# Shaping an antibody against ribosomal protein bS6

The target was bS6 from Hydrogenovibrio crunogenus, a protein of the small ribosomal subunit. The site lay across its β-strands and an adjoining loop, where hydrophobic side chains sat among charged ones. The binder was an antibody Fv, made of paired heavy-chain and light-chain variable domains.

Target sequence: MRHYEVVFLVHPDQSEQVPAMIERYRGLIEENGGAIHRLEDWGRRQLAYLINKVHKAHYILMNIECDQETLKELENLFYYNDAVLRDMFIKRNEAVTEPSVMASQKEDKRRGDK

Starting antibody: VH: QVQLQESGPGLVKPSETLSLTCTVSGFSLKNYLVHWVRQAPGKGLEWLGVIDSSGLASYNTPFTSRLTISVDTSKNQFSLKLSSVTAADTAVYYCARDNFLANDHWGQGTLVTVSS VL: EIVLTQSPDFQSVTPKEKVTITCRASQSIEFFLHWYQQKPDQSPKLLIKHVYFLDSGIPSRFSGSGSGTDFTLTINSLEAEDAATYYCQQTYVLPLTFGQGTKLEIK

Folding the sequences together gives this model.
């Protein structure tokens, strides 16, 4: 088992599916002996320019513990899901459980509209 | 393998138009954007603009009247034109791929000198 | 326009030492900050995206921290090949802007 930090972006039209997506990923991770140590929904955030023709994306943060086979399956689920615009994985040395600075802030609207 | 390569004339006369091409390979144009960034000799990086495969571009404010960025998807090429150049436009010009709001691949750069 | 101010502008460093470079934004940019390395006569290279995430192939001695207006790039045990100029970049709002750069040289 290794620790990973994951951020993925969901298409804004699919924001209502995020709870179901998270539960699917939770099931995959936990059924294979892993754990989710931190899970944060950062909400829809405005992008400075269009990504895949959208100017907003729904950001999700997960800190997970899983084996390499579970990690590969999760990567495949992101790759084949058209609602996932982007994803990032970083290996961590330990579990991360402390809330991020984004979790302690109220969601802000786009600041560049000024 | 992702590659970007800038090309164009290395010398441009003042008041003329600087024209550059960025030829790309190893990725789908539909899924990524391309940025243009320049660097004057001994200076830092200056963002010029970004374009997607549909031709939708955004420009840095001082350049909106002189700069045009375009794409030809049939040739895997992005183009930059900067009109009415002066010595202040002398720089290395880079094209770079956008992935996840960061430029993960850069061309090697091409030096353009504006001189009589 | 968002101004990114790096500190220091220049630092002479010894191998194996810990090096810290800071980037301060003129207003909150949340986590839309990225770090690039540029060696002499080379193109910039992405090191870290979104404050924390190392790009593929970047050594684990590099790390990023911060949020909002104050950000830090750390090189935990400097290697000779890390002599370069480092730039932060914000992608929170247009126009996209870079910091002025921090040059690291080997003593």
């Amino acid at each position: 088992m290794r620790h990973y930090e994951v951020v993925f972006l969901v298409h804004p039209d699919q924001s209502e599916q995020v709870p179901a997506m998270i539960e699917r990923y939770r099931g995959l991770i936990e059924e294979n002996g892993g754990a989710i140590h931190r899970l944060e929904d950062w909400g829809r955030r405005q992008l400075a320019y269009l990504i895949n023709k959208v100017h907003k994306a729904h950001y999700i943060l997960m800190n997970i513990e899983c084996d390499q086979e579970t990690l590969k399956e999760l990567e495949n689920l992101f790759y084949y899901n058209d609602a996932v615009l982007r994803d990032m994985f970083i290996k961590r040395n330990e579990a991360v459980t402390e809330p991020s600075v984004m979790a302690s802030q109220k969601e802000d609207k786009r600041r560049g509209d000024k | 393998q992702v590659q970007l390569q800038e090309s164009g004339p290395g010398l441009v006369k003042p008041s003329e138009t600087l024209s550059l091409t960025c030829t790309v390979s190893g990725f789908s144009l539909k899924n990524y954007l391309v940025h243009w960034v320049r660097q004057a000799p001994g200076k830092g990086l200056e963002w010029l603009g970004v374009i997607d495969s549909s031709g939708l571009a955004s420009y840095n404010t001082p350049f909106t009247s002189r700069l045009t960025i375009s794409v030809d998807t049939s040739k895997n090429q992005f183009s930059l034109k900067l009109s009415s150049v002066t010595a202040a436009d002398t720089a290395v010009y880079y094209c770079a791929r956008d992935n996840f709001l960061a430029n993960d691949h850069w061309g090697q750069g091409t030096l353009v000198t504006v001189s009589s | 326009e968002i101004v990114l101010t790096q500190s220091p502008d220049f630092q002479s460093v010894t191998p194996k030492e810990k090096v810290t470079i800071t980037c301060r934004a003129s207003q909150s940019i949340e986590f839309f900050l990225h770090w690039y390395q540029q060696k002499p006569d080379q193109s910039p290279k992405l090191l870290i995206k979104h404050v924390y995430f190392l790009d593929s192939g970047i050594p684990s001695r590099f790390s990023g921290s911060g949020s909002g207006t104050d950000f830090t790039l750390t090189i935990n045990s400097l290697e000779a090949e890390d002599a370069a100029t480092y730039y932060c970049q914000q992608t929170y709002v247009l126009p996209l802007t870079f910091g002025q750069g921090t040059k690291l040289e080997i003593k």

All structures and effects on binding described here were predicted by computer, and none was measured in a laboratory. Residues are numbered sequentially along each chain, without a special antibody scheme.

In the starting model, side chains from both antibody chains surrounded target Tyr49 in the loop, while heavy-chain Phe100 and several light-chain aromatic rings lay against the strands. A script chose the mutations, and each mutant was built on, and compared with, the best design so far.

## 1. Light-chain p.Leu54Phe/p.Leu94Tyr

The light-chain pair p.Leu54Phe/p.Leu94Tyr was predicted to impair binding severely, so the starting design stayed. Leu54 in CDR-L2 had only grazed target Ile90, and Leu94 in CDR-L3 had lightly touched target Ala48 and Tyr49. The mutant could not be placed reliably on the target, leaving no new contacts to inspect. The bulkier rings may have lacked room, but neither could be blamed individually.

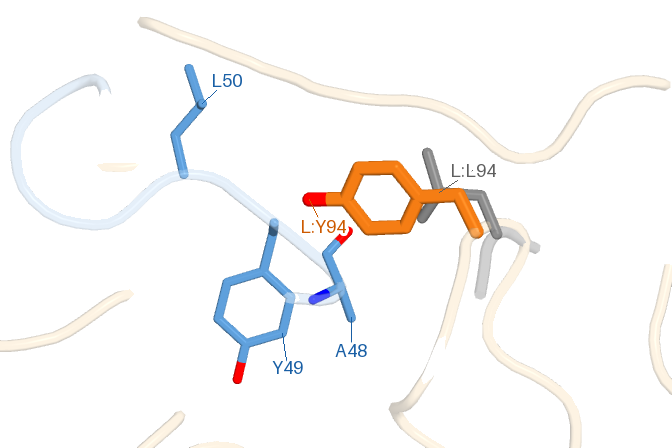
Light-chain p.Leu94Tyr, with the old side chain in gray, the new one in orange, and target Ala48, Tyr49 and Leu50 in blue. The close-ups each come from a single predicted structure, whose polar contacts are dashed; the text follows the consensus of the predictions, so the two can differ.

## 2. Heavy-chain p.Asn31Arg/p.Leu101Met

Predicted affinity increased with heavy-chain p.Asn31Arg/p.Leu101Met, and both mutations were carried forward. In CDR-H1, Arg31 kept the backbone hydrogen bond that asparagine had made to target Arg86 and added a salt bridge to target Asp87. In CDR-H3, Leu101 had rested against target Tyr49 and Ile51, whereas methionine also reached Leu47 and Tyr59.

Methionine is longer and more flexible than leucine, which may have helped it follow this uneven hydrophobic surface. The gain could have come from that fit, the new charge pair, or both.

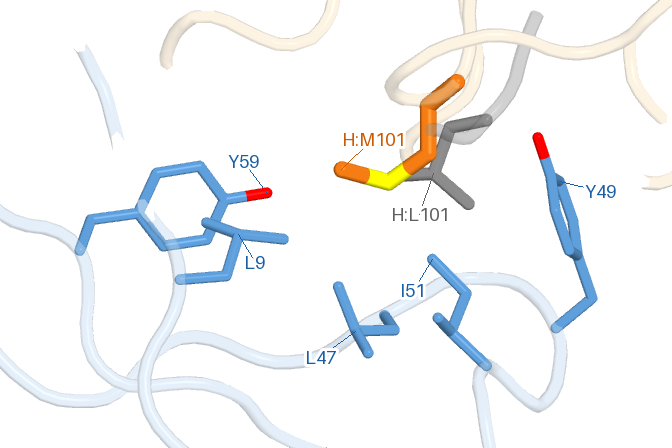
Heavy-chain p.Leu101Met among target Leu9, Leu47, Tyr49, Ile51 and Tyr59.

## 3. Light-chain p.Thr91Val

Light-chain p.Thr91Val was superior by the score and was kept. Threonine and valine at this CDR-L3 position both merely brushed target Ala48, so the contacts did not explain the gain. Valine has nearly the shape of threonine, with a methyl in place of the hydroxyl, and perhaps suited the antibody's own packing better.

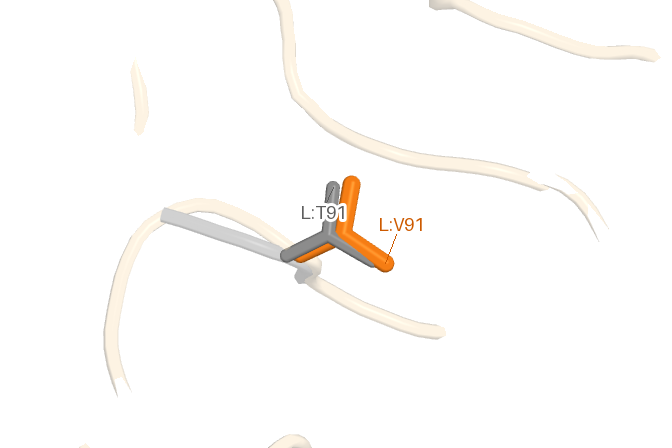
Light-chain p.Thr91Val, with no target residue near enough to be drawn.

## 4. Heavy-chain p.Ser54Thr/p.Asp98Glu

The heavy-chain mutant p.Ser54Thr/p.Asp98Glu was expected to be a weaker binder and was set aside. Position 54 in CDR-H2 skimmed target Lys53 before and after. In CDR-H3, Glu98 lay against target Tyr49 and hydrogen-bonded to it, just as aspartate had. These unchanged contacts offered no explanation, although fitting a longer side chain into the same hydrogen bond could have introduced strain.

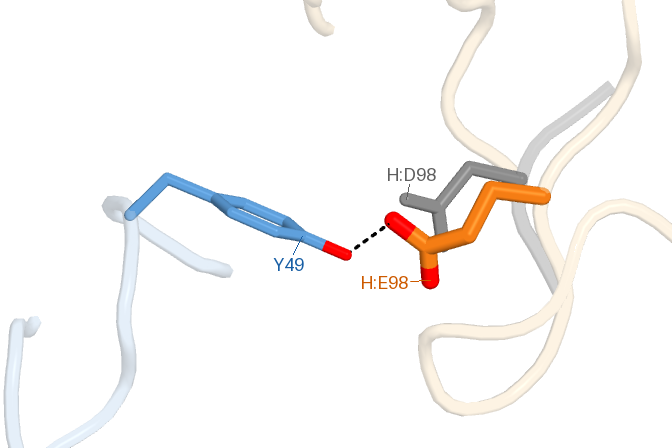
Heavy-chain p.Asp98Glu beside target Tyr49.

## 5. Heavy-chain p.Ser58Glu/light-chain p.Phe32Tyr

Together, heavy-chain p.Ser58Glu/light-chain p.Phe32Tyr were predicted to improve binding, and this mutant became the best design so far. Ser58 in CDR-H2 had made glancing contact with target Tyr49, and glutamate extended that light touch to Leu50 and His55. Phe32 in CDR-L1 had packed against target Tyr59, while tyrosine sat more loosely by target Arg45, Gln46 and Tyr59.

Both new side chains offered fresh opportunities for hydrogen bonding, but the faint contacts in this model did not account for the result.

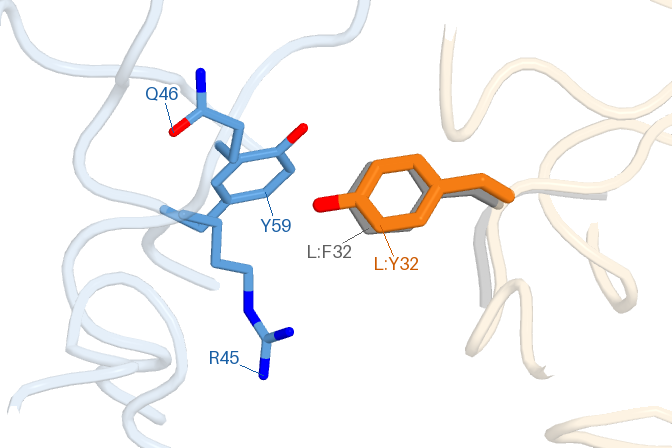
Light-chain p.Phe32Tyr near target Arg45, Gln46 and Tyr59.

## 6. Light-chain p.Tyr52Arg/p.Tyr92Phe

Light-chain p.Tyr52Arg/p.Tyr92Phe was predicted to boost binding, and both mutations were retained. Tyr52 in CDR-L2 had leaned on target Val101 and Met102. Arginine instead formed a salt bridge with target Glu5, though it also came close to the positive charges of target Arg38 and Arg92. Position 92 in CDR-L3 remained in marginal contact with target Ala48.

Elsewhere, heavy-chain Glu58 settled against target Tyr49 and hydrogen-bonded to the backbone of Leu50. The new polar contacts plausibly outweighed any repulsion, though a contribution from light-chain Phe92 could not be excluded.

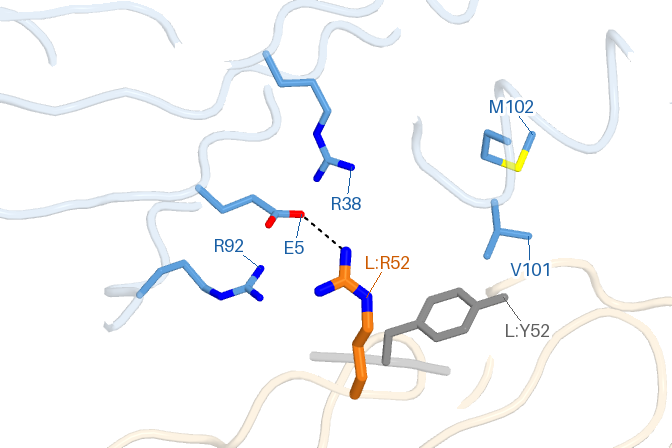
Light-chain p.Tyr52Arg with target Glu5, Arg38, Arg92, Val101 and Met102.

## 7. Light-chain p.Val93Gln

Predicted affinity was essentially unchanged by light-chain p.Val93Gln, and valine stayed. Either side chain only grazed target Ala48. The tolerance for a polar replacement suggested that this CDR-L3 side chain contributed little to the interface.

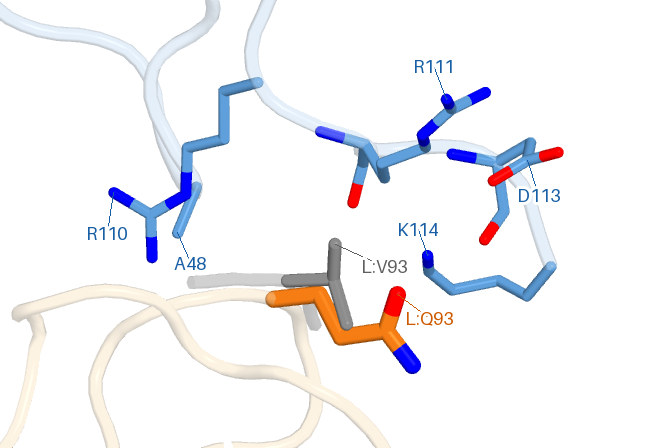
Light-chain p.Val93Gln with target Ala48, Arg110, Arg111, Asp113 and Lys114.

## 8. Heavy-chain p.Phe100Tyr/p.Met101Phe

Heavy-chain p.Phe100Tyr/p.Met101Phe was far inferior by the score and was discarded. Phe100 had covered target Val7, Leu9, Arg86, Asp87 and Met88, and tyrosine kept all but Asp87. Phe101 retained methionine's contacts with target Tyr49 and Ile51 and added Leu9.

Around them, heavy-chain Val50 and Glu58 lost their packing against target Tyr49, as did light-chain Phe31 against target Tyr59, although light-chain Phe92 gained contact with target Arg110. Enlarging adjacent CDR-H3 residues may have crowded the middle of the interface and loosened its surroundings.

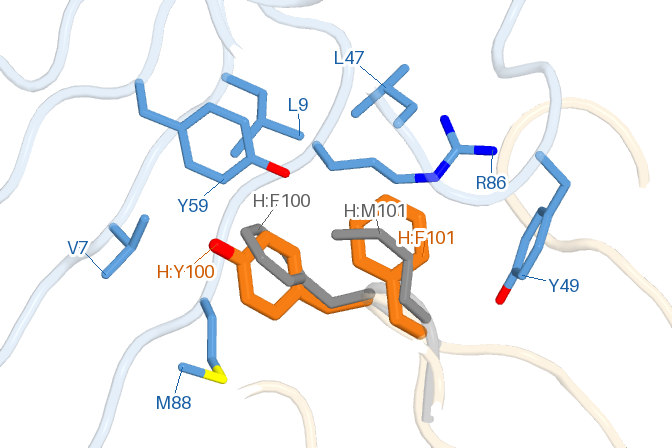
Heavy-chain p.Phe100Tyr/p.Met101Phe with target Val7, Leu9, Leu47, Tyr49, Tyr59, Arg86 and Met88.

## 9. Light-chain p.Tyr32Phe/p.Arg52Tyr

With light-chain p.Tyr32Phe/p.Arg52Tyr, which restored two starting residues, predicted affinity decreased sharply. In the best design so far, Tyr32 now both packed against target Tyr59 and hydrogen-bonded to it. Phenylalanine, lacking the hydroxyl, kept only the packing. Tyr52 exchanged the salt bridge to target Glu5 for contact with Val101, and heavy-chain Glu58 lost its hold on target Tyr49 and Leu50.

Some extra packing appeared elsewhere but apparently could not replace these polar interactions. Neither reversion was kept.

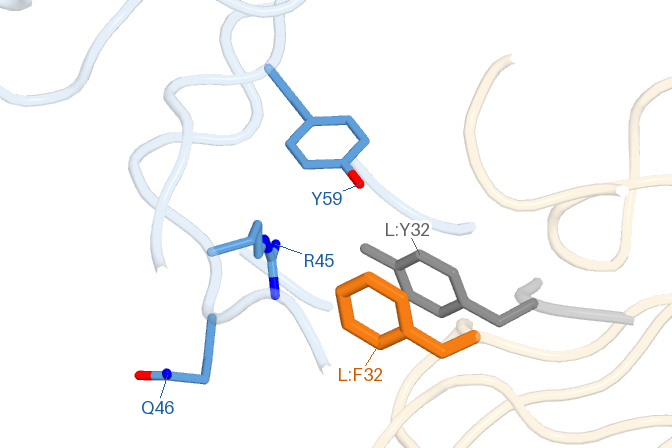
Light-chain p.Tyr32Phe next to target Arg45, Gln46 and Tyr59.

## 10. Light-chain p.His50Arg/p.Arg52Ser

Light-chain p.His50Arg/p.Arg52Ser was predicted to diminish binding greatly and was dropped. His50 had rested on target Met88, whereas Arg50 only skimmed target Val7, Trp42 and Met88. Ser52 lost the salt bridge to target Glu5 and scarcely reached Val101.

The antibody shifted on the target, with heavy-chain Arg31 and Phe100 finding new contacts while Glu58 lost its own. An arginine elsewhere in CDR-L2 seemed to be no substitute for one placed to meet target Glu5.

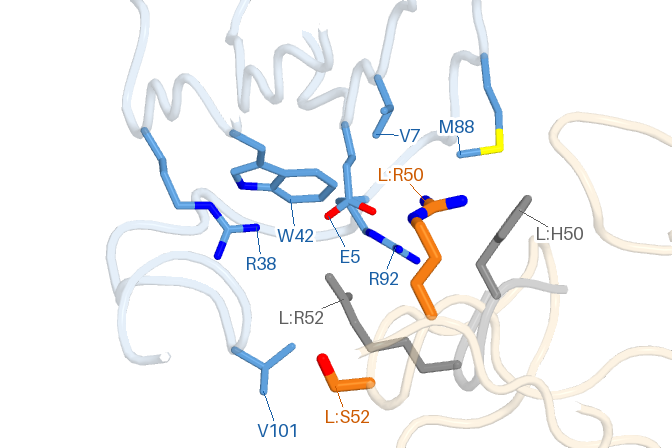
Light-chain p.His50Arg/p.Arg52Ser with target Glu5, Val7, Arg38, Trp42, Met88, Arg92 and Val101.

## 11. Heavy-chain p.Phe100Ile/light-chain p.Val93Leu

A much weaker binder was expected from heavy-chain p.Phe100Ile/light-chain p.Val93Leu, and it was not kept. Ile100 preserved most of phenylalanine's contacts but no longer reached target Val7. Leu93, like valine, just brushed target Ala48. Despite some gains elsewhere, heavy-chain Met101 lost target Ile51, and heavy-chain Glu58 again lost its contacts with the target loop.

Since light-chain position 93 had tolerated glutamine, the missing aromatic ring was the likelier cause, although it was not tested alone.

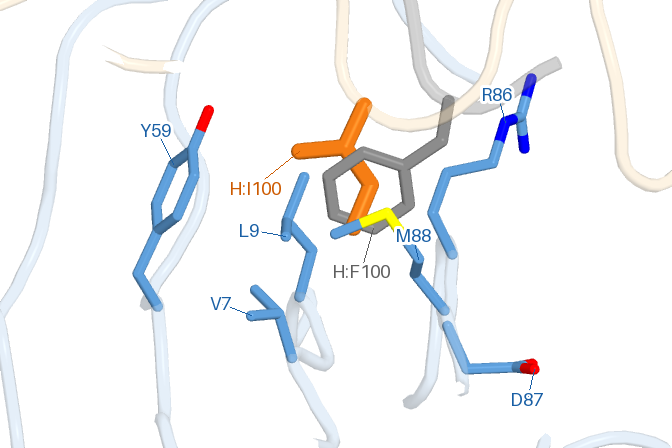
Heavy-chain p.Phe100Ile among target Val7, Leu9, Tyr59, Arg86, Asp87 and Met88.

## 12. Heavy-chain p.Arg31Ser/light-chain p.Phe53Ser

Heavy-chain p.Arg31Ser/light-chain p.Phe53Ser was predicted to impair binding substantially and was rejected. In the best design so far, Arg31 lay against target Tyr79 and hydrogen-bonded to its backbone, a different arrangement from that in mutant 2. Serine only grazed target Arg86. Phe53 in CDR-L2 had spanned target Glu5 and Ile90, and serine retained only Ile90.

The heavy-chain Glu58 contacts disappeared as well. The serines were probably too short to cover the same surface, but their separate costs remained unknown.

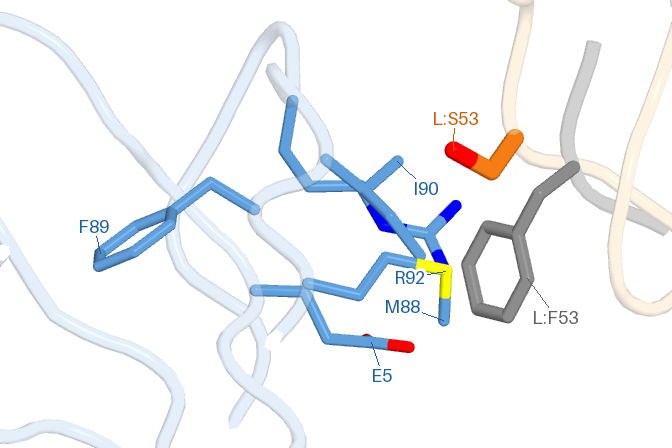
Light-chain p.Phe53Ser near target Glu5, Met88, Phe89, Ile90 and Arg92.

## 13. Light-chain p.Glu30Trp/p.Phe53Ile

By the score, light-chain p.Glu30Trp/p.Phe53Ile was greatly inferior, and it went no further. Glu30 in CDR-L1 had formed a salt bridge with target Arg45. Tryptophan gave that up to lie against target Met102, Gln105, Glu107 and Asp108. Ile53 kept target Ile90 but lost Glu5, and heavy-chain Arg31 and Glu58 lost their hydrogen bonds to the target backbone.

Much of the new packing involved the target's highly charged C-terminal stretch, which may be a poor partner for a large hydrophobic ring.

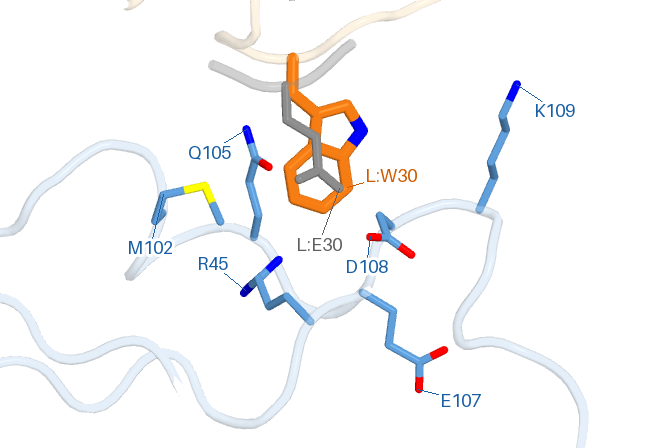
Light-chain p.Glu30Trp with target Arg45, Met102, Gln105, Glu107, Asp108 and Lys109.

## 14. Light-chain p.Leu94Ala

Light-chain p.Leu94Ala left predicted affinity about level, so leucine remained. By this stage Leu94 packed against target Ala48 and Tyr49, while alanine barely reached Ala48. Heavy-chain Met101 also lost target Ile51, and light-chain Phe31 lost target Tyr59. These contacts appeared dispensable here, a reminder that touching the target does not always make a side chain important.

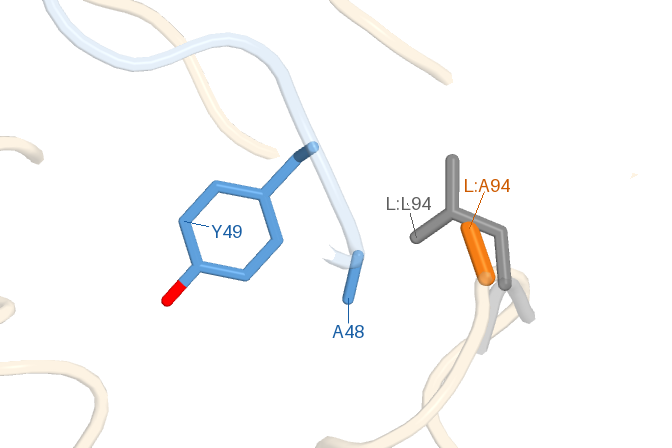
Light-chain p.Leu94Ala beside target Ala48 and Tyr49.

## 15. Heavy-chain p.Asn99Tyr/light-chain p.Tyr32Phe

Predicted affinity decreased with heavy-chain p.Asn99Tyr/light-chain p.Tyr32Phe, and neither mutation was adopted. Asn99 in CDR-H3 had made no consistent target contact, whereas tyrosine hydrogen-bonded to the backbone of target Asp87. Phe32 still packed against target Tyr59 but lost the hydrogen bond, and heavy-chain Glu58 let go of target Tyr49 and Leu50. As in mutant 9, this suggested a useful role for the light-chain Tyr32 hydroxyl without isolating it.

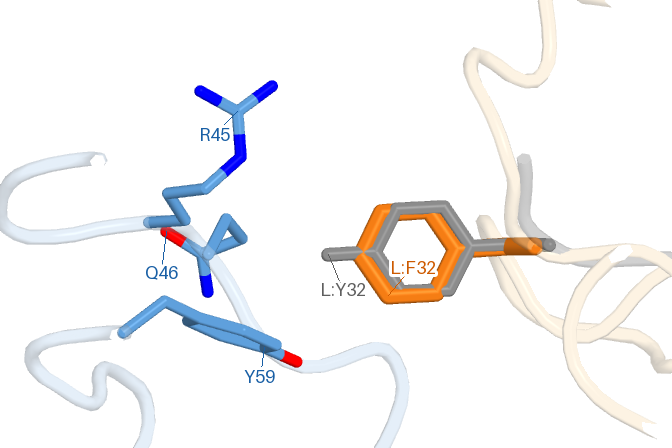
Light-chain p.Tyr32Phe with target Arg45, Gln46 and Tyr59.

## 16. Light-chain p.Glu30Asp/p.Arg52Tyr

The light-chain mutant p.Glu30Asp/p.Arg52Tyr was expected to be a far weaker binder and was discarded. Aspartate preserved the negative charge but seemed too short for the salt bridge, only brushing target Arg45 and Gln105. Tyr52 lost the bridge to target Glu5 and grazed Val101. The hydrogen bonds from light-chain Tyr32 and heavy-chain Glu58 also vanished, suggesting that the charge pairs helped hold the wider interface in register.

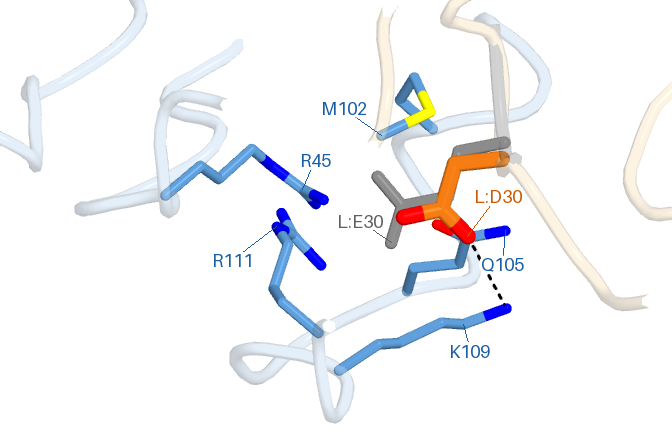
Light-chain p.Glu30Asp near target Arg45, Met102, Gln105, Lys109 and Arg111.

## The final design and what bS6 wants from a binder

The overall best was mutant 6, which was far superior to the starting antibody by the score. It carried heavy-chain p.Asn31Arg/p.Ser58Glu/p.Leu101Met and light-chain p.Phe32Tyr/p.Tyr52Arg/p.Thr91Val/p.Tyr92Phe, and its interface was modelled with confidence.

Final antibody: VH: QVQLQESGPGLVKPSETLSLTCTVSGFSLKRYLVHWVRQAPGKGLEWLGVIDSSGLAEYNTPFTSRLTISVDTSKNQFSLKLSSVTAADTAVYYCARDNFMANDHWGQGTLVTVSS VL: EIVLTQSPDFQSVTPKEKVTITCRASQSIEFYLHWYQQKPDQSPKLLIKHVRFLDSGIPSRFSGSGSGTDFTLTINSLEAEDAATYYCQQVFVLPLTFGQGTKLEIK

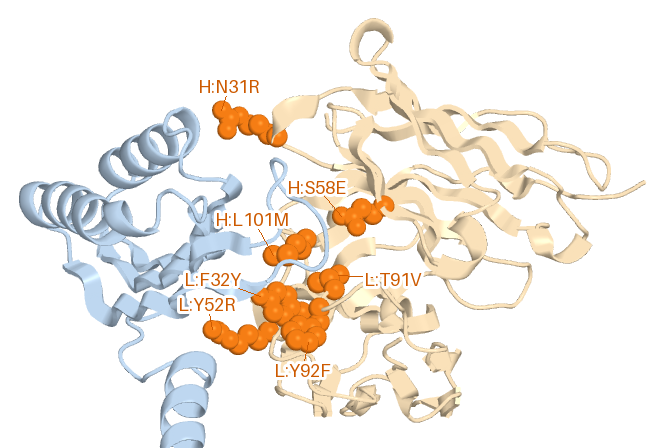
The whole final complex, with the target in pale blue, the antibody in pale orange, and side chains that differ from the start as orange spheres.

The predictions favored a closely fitted, largely hydrophobic center. Target Tyr49 was enclosed by heavy-chain Leu33, His35, Val50 and Met101 and light-chain Leu96, with a hydrogen bond from heavy-chain Asp98. Heavy-chain Phe100 covered the strands around target Val7, Leu9 and Met88, and did best with flexible Met101 beside it. Light-chain Phe31 and Phe53 extended the aromatic cover to target Trp42 and Ile90, respectively.

Around that center, the predictions favored polar side chains long enough to reach their partners: light-chain Glu30 for target Arg45, light-chain Arg52 for target Glu5, light-chain Tyr32 for target Tyr59, and heavy-chain Glu58 and Arg31 for the target backbone at Leu50 and Tyr79. Most of these preferences were inferred from paired mutations. Single light-chain mutations favored valine over threonine at position 91 and tolerated glutamine at 93 and alanine at 94.

The predictions argued against enlarging heavy-chain positions 100 and 101 together, removing the rings at heavy-chain 100 or light-chain 53, and trading well-placed salt bridges and hydrogen bonds for extra packing at the edge of the site.